A phenylalanine on one of the target's helices sat in the middle of the site, with a tyrosine one turn away, a methionine and a leucine nearby, and a cluster of charged side chains to one side. The target was a peptidase M48 domain-containing protein from Cyanophyceae, and the binder was a 63-residue minibinder with two helices. Every structure and binding effect described here was computed, and none was measured.

Target sequence: MINSRSSDTYIRGFEYLQMVRGFALESRMVDVMENLRDSTIICNWIGQNIDSVNAQLSTYLQACHECFYPEERRNIQIFGVPLAQSLGIDGMCNIWMAPITILIDVGRMAPEDWLGLVAHEYAHAHVASVGHNQEFANVLFHLCLGLGFPLPIWETETMEKNLRSWPYCRSMTDPLAFWRGEIVID

Starting binder: NEEDEELMDALQEALKIVREMRDEVMRKWEEGSREKLKELSKIEAELELDILSLYVYMEEQEE

This is the structural model for those sequences.
Amino acid sequence: MINSRSSDTYIRGFEYLQMVRGFALESRMVDVMENLRDSTIICNWIGQNIDSVNAQLSTYLQACHECFYPEERRNIQIFGVPLAQSLGIDGMCNIWMAPITILIDVGRMAPEDWLGLVAHEYAHAHVASVGHNQEFANVLFHLCLGLGFPLPIWETETMEKNLRSWPYCRSMTDPLAFWRGEIVID
Amino acid sequence: NEEDEELMDALQEALKIVREMRDEVMRKWEEGSREKLKELSKIEAELELDILSLYVYMEEQEE
Repeated sequence: MINSRSSDTYIRGFEYLQMVRGFALESRMVDVMENLRDSTIICNWIGQNIDSVNAQLSTYLQACHECFYPEERRNIQIFGVPLAQSLGIDGMCNIWMAPITILIDVGRMAPEDWLGLVAHEYAHAHVASVGHNQEFANVLFHLCLGLGFPLPIWETETMEKNLRSWPYCRSMTDPLAFWRGEIVID
Repeated sequence: NEEDEELMDALQEALKIVREMRDEVMRKWEEGSREKLKELSKIEAELELDILSLYVYMEEQEE
């Protein structure tokens, strides 16, 4: 009579979201209860698929690490998560945790652009600072060279704005479509 | 049914109250607030799972 079912899957997805909410700078950054139908669908999808997403993000994290000598690397963990749409951000880096924790909303950009998102947050983790100053710029330039991105060019007066906006990739119209499992795989 | 809908309303009201209490703890930060916040966050998560589970149950009953 007892079967493994979709109800068990959504519980695993919910438990995952609760865990990553604890890593966010504020608990409201991870909020899945605004629409119960969507919440159920998203939790089921996460329960089935998040390990695959996080494996890809871990590959990108390792690619960033490989741009630096081992003694330069900080202890960093990375997780995919739907971030609250009201935030208007694609990812975040919590430098106040051990390990330093990167959260990425992979639904906000196409998969080919995820490495750039990871590199941005990795630069914050490497510097251990939330600012988009010269130290961040130096780390980001190094990552661009190591990962094969075009080098960003900033004027001193616009540096912080330009660094904050990097990578300059097109945002997905509906980030939650990914998390509901609605994105067609070519 | 009416009983399930009343339970859902009660759970959602409880969640709203817990979130308001959490917001108040954040606003009036003092000694002990960190532990209160952890406790409220646990209660919040338990209510959220109860709401989600009740929703799934109610959707199954429509079939």

The binder's second helix lay along the hydrophobic part of the site, facing the target's Tyr10, Phe14, Met33 and Leu36. Its first helix reached the loop carrying the target's Asp31, along with nearby Ser27 and Arg28. Each variant was built on the best design so far, the baseline, and compared with it. Mutated residues always belong to the binder.

The Leu49 to Glu variant was predicted to lose much of its affinity. Leu49, on the second helix, had packed against the target's Phe14, and with glutamate there the binder had no reliable placement. A carboxylate is costly to strip of water, and an aromatic face probably offered little in return.

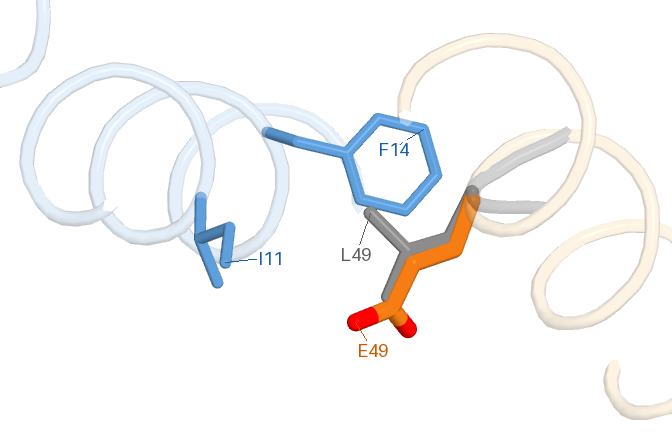
Leu49 to Glu, overlaid on the baseline pose near target Ile11 and Phe14, with the old side chain gray, the new one orange and target residues blue. Here and below, any dashes link polar atoms that lie close in one sampled model; some don't hold up in repeat predictions, and the text doesn't count them.

The mutant with Asp23 to Phe and Leu52 to Met was expected to bind less tightly than the baseline. On the first helix, Asp23 had formed a salt bridge with target Arg28, whereas phenylalanine found no lasting partner. On the second, Leu52 had rested against target Tyr10, Phe14, Ser39 and Thr40; methionine kept Tyr10 and Ser39 and reached Cys43, but let go of the other two. Either loss could have been responsible.

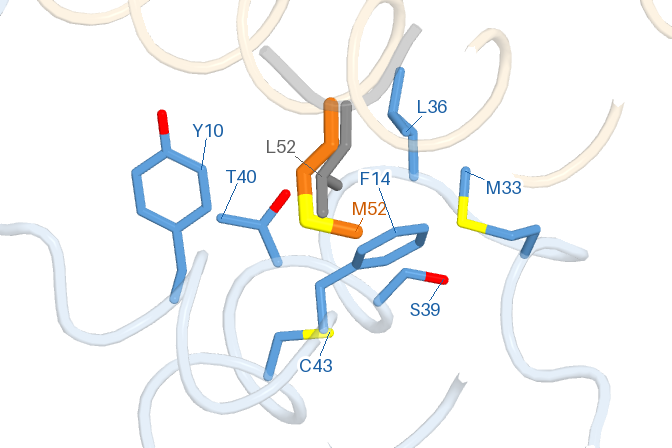
Leu52 to Met among target Tyr10, Phe14, Ser39, Thr40 and Cys43.

When Glu44 to Gln, Leu52 to Asn and Ser53 to Trp went in together, predicted affinity fell sharply. The complex could not be modelled with confidence. Glu44 had only grazed target Arg21, but asparagine put a short polar group where Leu52 had packed, and a bulky indole replaced the serine that hydrogen-bonded to target Tyr10. Either seemed a plausible cause.

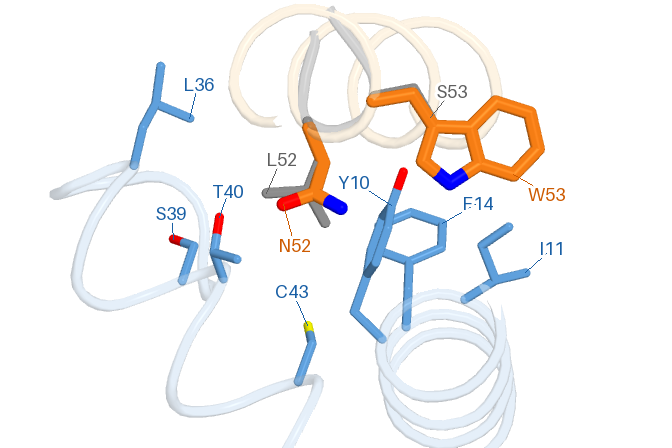
Leu52 to Asn and Ser53 to Trp, overlaid on the baseline pose near target Tyr10, Phe14 and Thr40.

The computed effect of Leu37 to Met with Ser53 to His was weaker engagement. Position 37 made no stable contact with either side chain. His53 merely brushed target Tyr10, giving up the serine's hydrogen bond, and the binder's Leu52 slipped off target Ser39. The imidazole may have been too large for this spot.

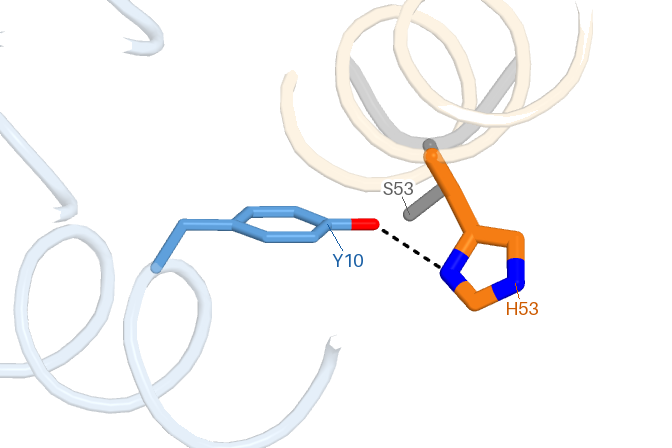
Ser53 to His beside target Tyr10.

With Arg22 to Gln, Ser41 to Glu and Ser53 to Thr, the modelled interaction benefited. Arg22 had hydrogen-bonded to target Ser27 but lay close to the like charge of target Arg28; neutral glutamine hydrogen-bonded to Arg28 instead. The binder's Arg19 also gained a backbone hydrogen bond with that arginine. Glu41 came just within reach of target Ser27, and Thr53 packed against target Tyr10 in place of the serine's hydrogen bond. Relief of repulsion was an attractive explanation, though no mutation was tested alone. All three entered the baseline.

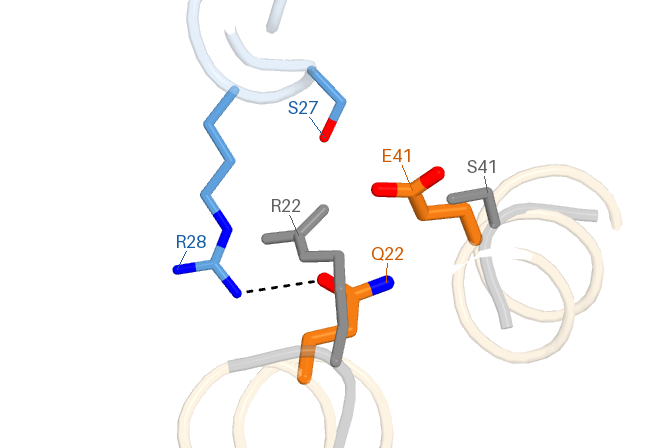
Arg22 to Gln and Ser41 to Glu near target Ser27 and Arg28.

Setting Glu41 to Ala and Glu48 to Phe against the baseline gave the baseline a large predicted advantage. Glu48, on the second helix, had done two jobs, packing against target Phe14 and Met33 while its carboxylate bonded to target Gln18 and Arg21. Phenylalanine kept only the packing. Ala41 lost a marginal contact with target Ser27, and the binder's Thr53 left target Tyr10. The missing hydrogen bond and salt bridge probably mattered most.

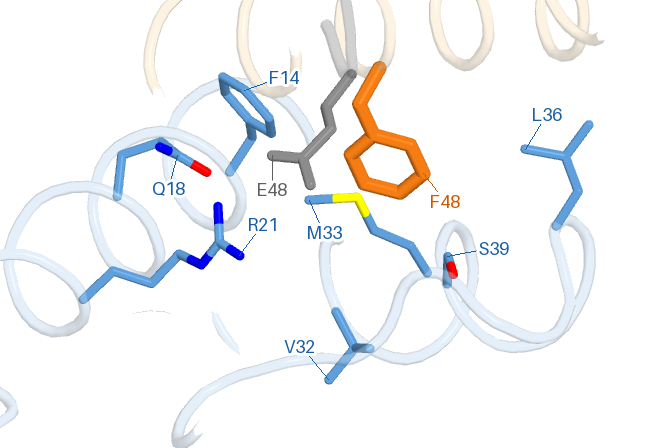
Glu48 to Phe among target Phe14, Gln18, Arg21 and Met33.

The variant carrying Glu41 to Gln and Leu52 to Glu was predicted to lose affinity heavily. No dependable binding mode emerged. Position 41 had been peripheral, so suspicion fell on the charge introduced where leucine had lain against the rings of target Tyr10 and Phe14.

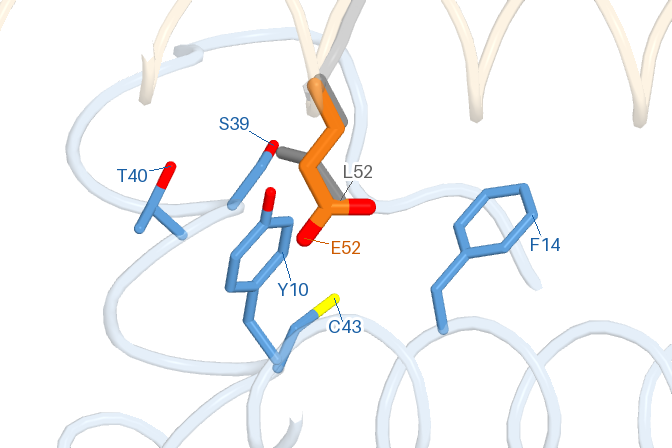
Leu52 to Glu, overlaid on the baseline pose near target Tyr10, Phe14, Ser39 and Thr40.

The mutant combining Asp23 to Glu, Glu41 to Gln and Tyr55 to Arg was expected to bind far less tightly. Glu23 kept the salt bridge to target Arg28 and added packing, while Gln41 still skimmed target Ser27. Tyr55, late in the second helix, had covered target Leu36 and Arg37; arginine packed on Leu36 and hydrogen-bonded to its backbone, but lost Arg37, whose charge it shared. Elsewhere, the binder's Met8 left target Leu36, its Ala45 left target Gln18, and its Arg19 lost the backbone bond with target Arg28. Such scattered losses suggested that the whole binder had shifted.

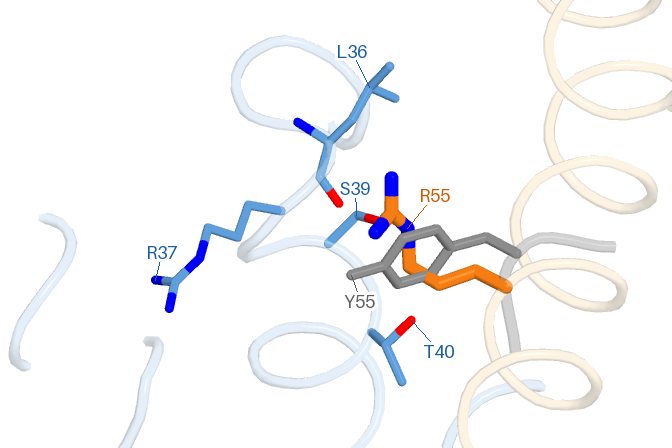
Tyr55 to Arg near target Leu36, Arg37 and Thr40.

Putting in Leu49 to Ser, Tyr55 to Asp and Val56 to Lys sent predicted affinity steeply down. The original side chains had covered target Phe14, Leu36 and Arg37, and Tyr10, respectively. With all three made polar or charged, the binder's position became uncertain, presumably because too little hydrophobic surface remained.

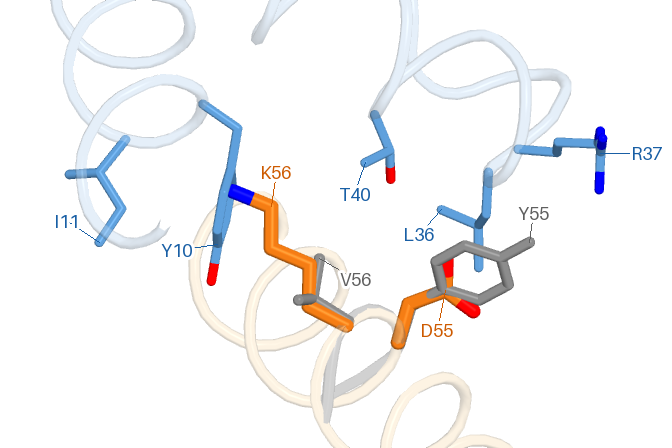
Tyr55 to Asp and Val56 to Lys, overlaid on the baseline pose near target Tyr10, Leu36 and Arg37.

For Leu52 to Phe alone, computed engagement was greatly reduced. Phenylalanine is hydrophobic too, yet the model gave no convincing arrangement to replace leucine's fit among target Tyr10, Phe14, Ser39 and Thr40. The position apparently selected for shape as well as hydrophobicity.

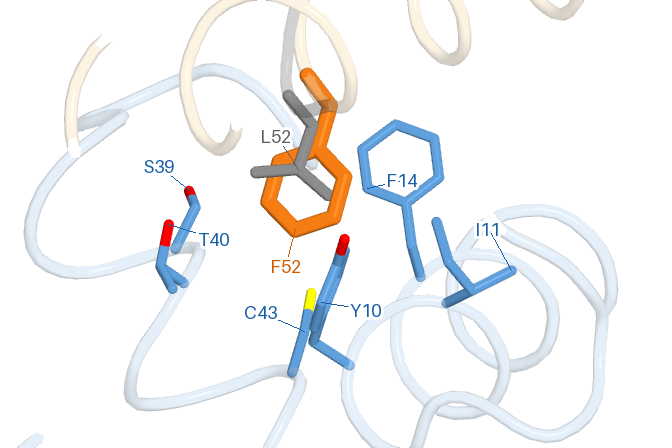
Leu52 to Phe among target Tyr10, Phe14, Ser39 and Thr40.

With Glu30 to Gly, the modelled interaction was essentially unaffected. This residue lay in the binder's loop and had no persistent target contact in either form. The binder's Glu48 picked up packing against target Val32 while its Leu52 lost target Ser39, and the baseline kept its glutamate.

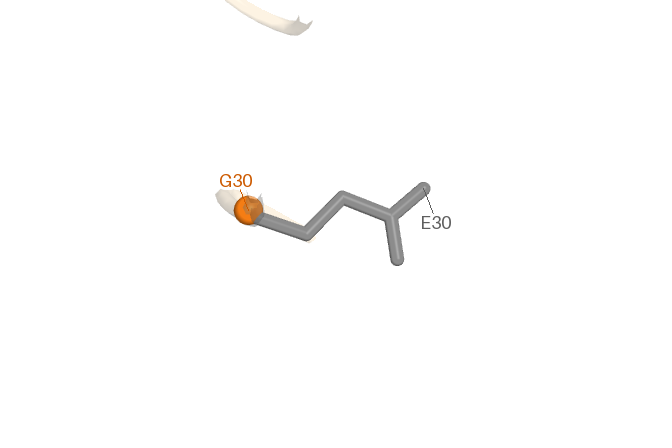
Glu30 to Gly, with no target residue close enough to draw.

Between the baseline and a variant with Leu52 to Gln and Val56 to Met, the prediction strongly favored the baseline. Both original residues had packed against target Tyr10, and the variant could not be placed with any assurance. A polar amide at 52 was the likelier culprit, although the longer side chain at 56 could have contributed.

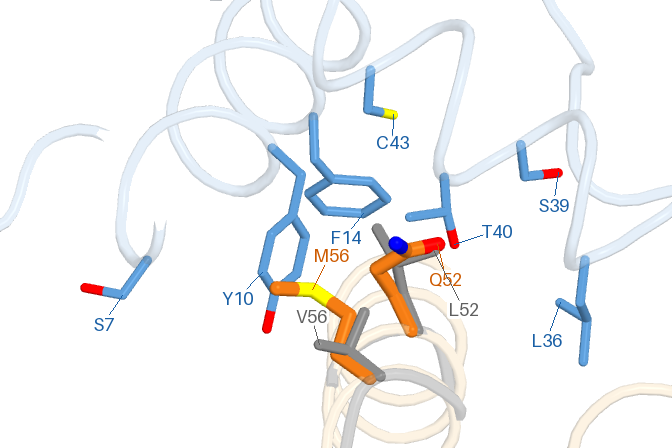
Leu52 to Gln and Val56 to Met, overlaid on the baseline pose near target Tyr10, Phe14 and Thr40.

The Leu49 to Val variant was predicted to give up a great deal of affinity. Even this conservative mutation left the binding mode unresolved. Valine is shorter, branches nearer the backbone and suits a helix less well, so covering target Phe14 seemed to take leucine's reach and shape as well as its nonpolar character.

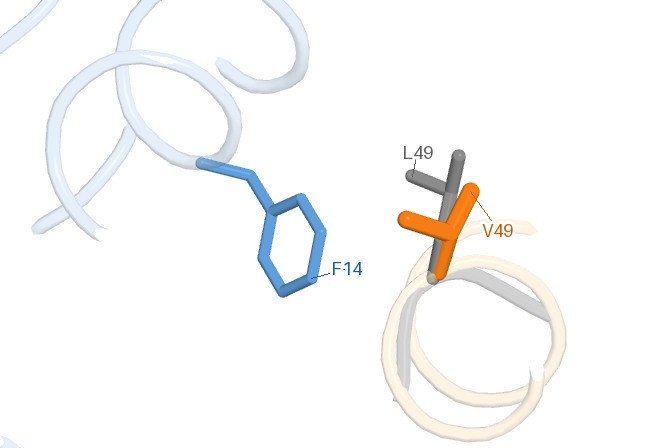
Leu49 to Val, overlaid on the baseline pose beside target Phe14.

The Leu15 to His mutant was expected to bind more tightly than the baseline. Leu15, on the first helix, had made no regular contact, and histidine only brushed target Met33. Meanwhile the binder's Leu52 gained Met33 and lost target Tyr10 and Thr40. The helices may have settled a little differently, but the contacts did not really explain the gain. His15 was carried forward.

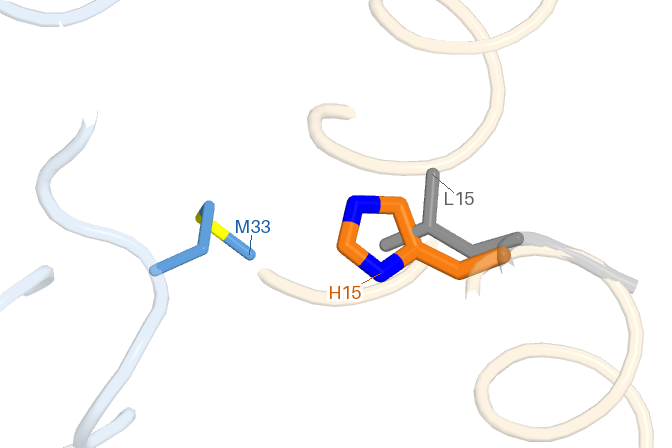
Leu15 to His beside target Met33.

When Tyr55 to Phe was introduced, predicted affinity held about level. Phenylalanine lay against target Leu36 and Arg37 just as tyrosine had, which implied that the ring did the work and the hydroxyl added little. The baseline retained tyrosine.

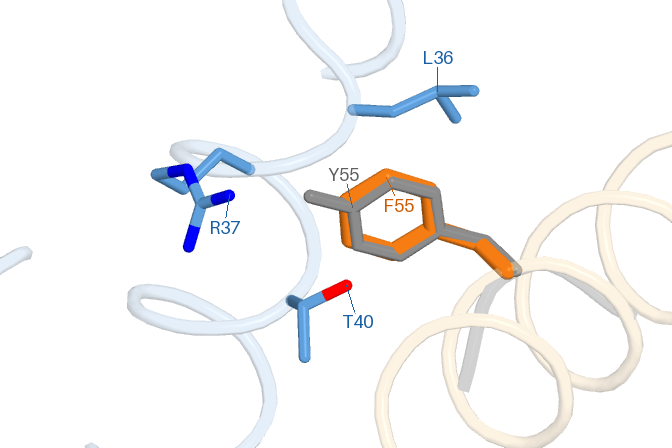
Tyr55 to Phe near target Leu36, Arg37 and Thr40.

The computed effect of Arg19 to Val, Leu52 to Lys and Val56 to Pro was a severe drop in engagement. No trustworthy complex was obtained, and each mutation offered a possible reason. Valine could not keep Arg19's salt bridge to target Asp31, lysine brought charge to where Leu52 met target Phe14 and Met33, and proline was liable to distort the helix where Val56 met target Tyr10.

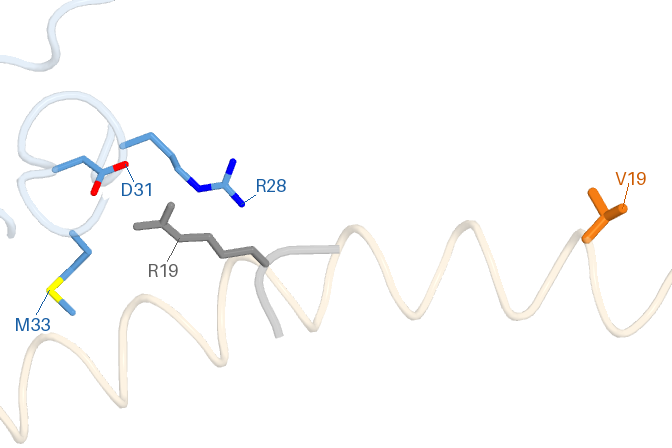
Arg19 to Val, overlaid on the baseline pose near target Arg28, Asp31 and Met33.

With Met26 to Lys and Ile51 to Met, the modelled interaction improved. The binder's Met26, on the first helix, had lacked a steady partner; lysine formed a salt bridge with the target's Glu26, despite lying near target Arg28. Met51 packed against target Met33 and Leu36 as isoleucine had, and the binder's Arg19 lost its backbone bond with Arg28. The new ion pair was the most visible gain, though better packing at 51 could not be excluded. Both mutations joined the baseline.

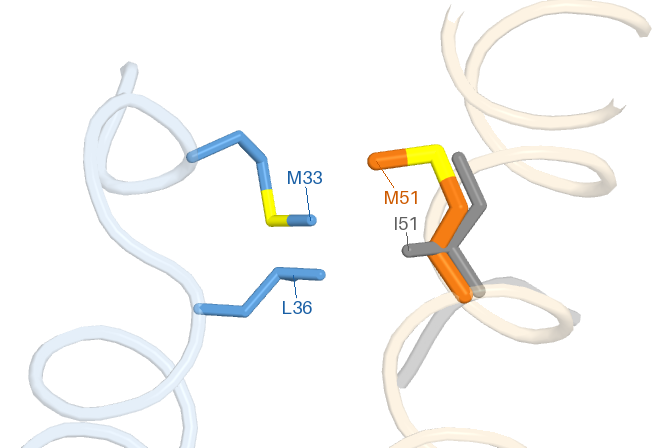
Ile51 to Met against target Met33 and Leu36.

Comparing His15 to Trp, Glu44 to Ile and Glu48 to Asp with the baseline left the baseline far ahead in predicted binding. The variant had no well-defined position on the target. Both glutamates had by then formed salt bridges with target Arg21; isoleucine could not, and aspartate may have been too short to reach Arg21 and target Gln18. Tryptophan also added bulk where His15 no longer made a consistent contact, so the causes could not be separated.

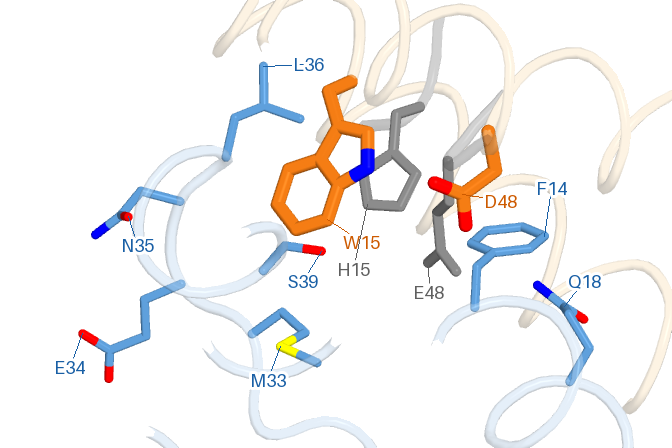
Glu48 to Asp and His15 to Trp near target Phe14, Gln18, Met33 and Leu36.

The best design overall therefore carried Leu15 to His, Arg22 to Gln, Met26 to Lys, Ser41 to Glu, Ile51 to Met and Ser53 to Thr. It was predicted to bind far better than the starting binder, and its interface was modelled with confidence.

Final binder: NEEDEELMDALQEAHKIVREMQDEVKRKWEEGSREKLKELEKIEAELELDMLTLYVYMEEQEE

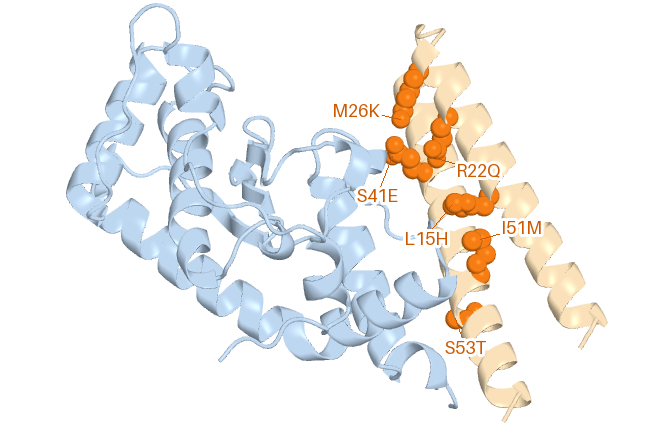
The whole final complex, with the target pale blue, the binder pale orange and the side chains that differ from the start as orange spheres.

The predictions favored a closely fitted hydrophobic strip on the binder's second helix, with leucines at 49 and 52 against the target's Phe14. Every variant that replaced either fared worse, including the single nonpolar swaps to Val49 and Phe52. Around them, the favored arrangement had Met51 over target Met33 and Leu36, an aromatic ring at 55 over target Leu36 and Arg37, and the compact Thr53 and Val56 against target Tyr10. Charge, extra bulk and proline along this strip appeared only in variants predicted to bind worse.

Beside the strip, the predictions favored matched polar partners, though this evidence came from combined mutations. The binder's Glu48 served target Gln18 and Arg21, with Glu44 also pairing with Arg21 and Glu41 hydrogen-bonding to target Ser27. On the first helix, Arg19 met target Asp31, Lys26 met target Glu26, and Asp23 and a neutral Gln22 met target Arg28. Variants that traded such charged partners for hydrophobic side chains were disfavored, while the gains came with the two leucines intact and the residues around them adjusted.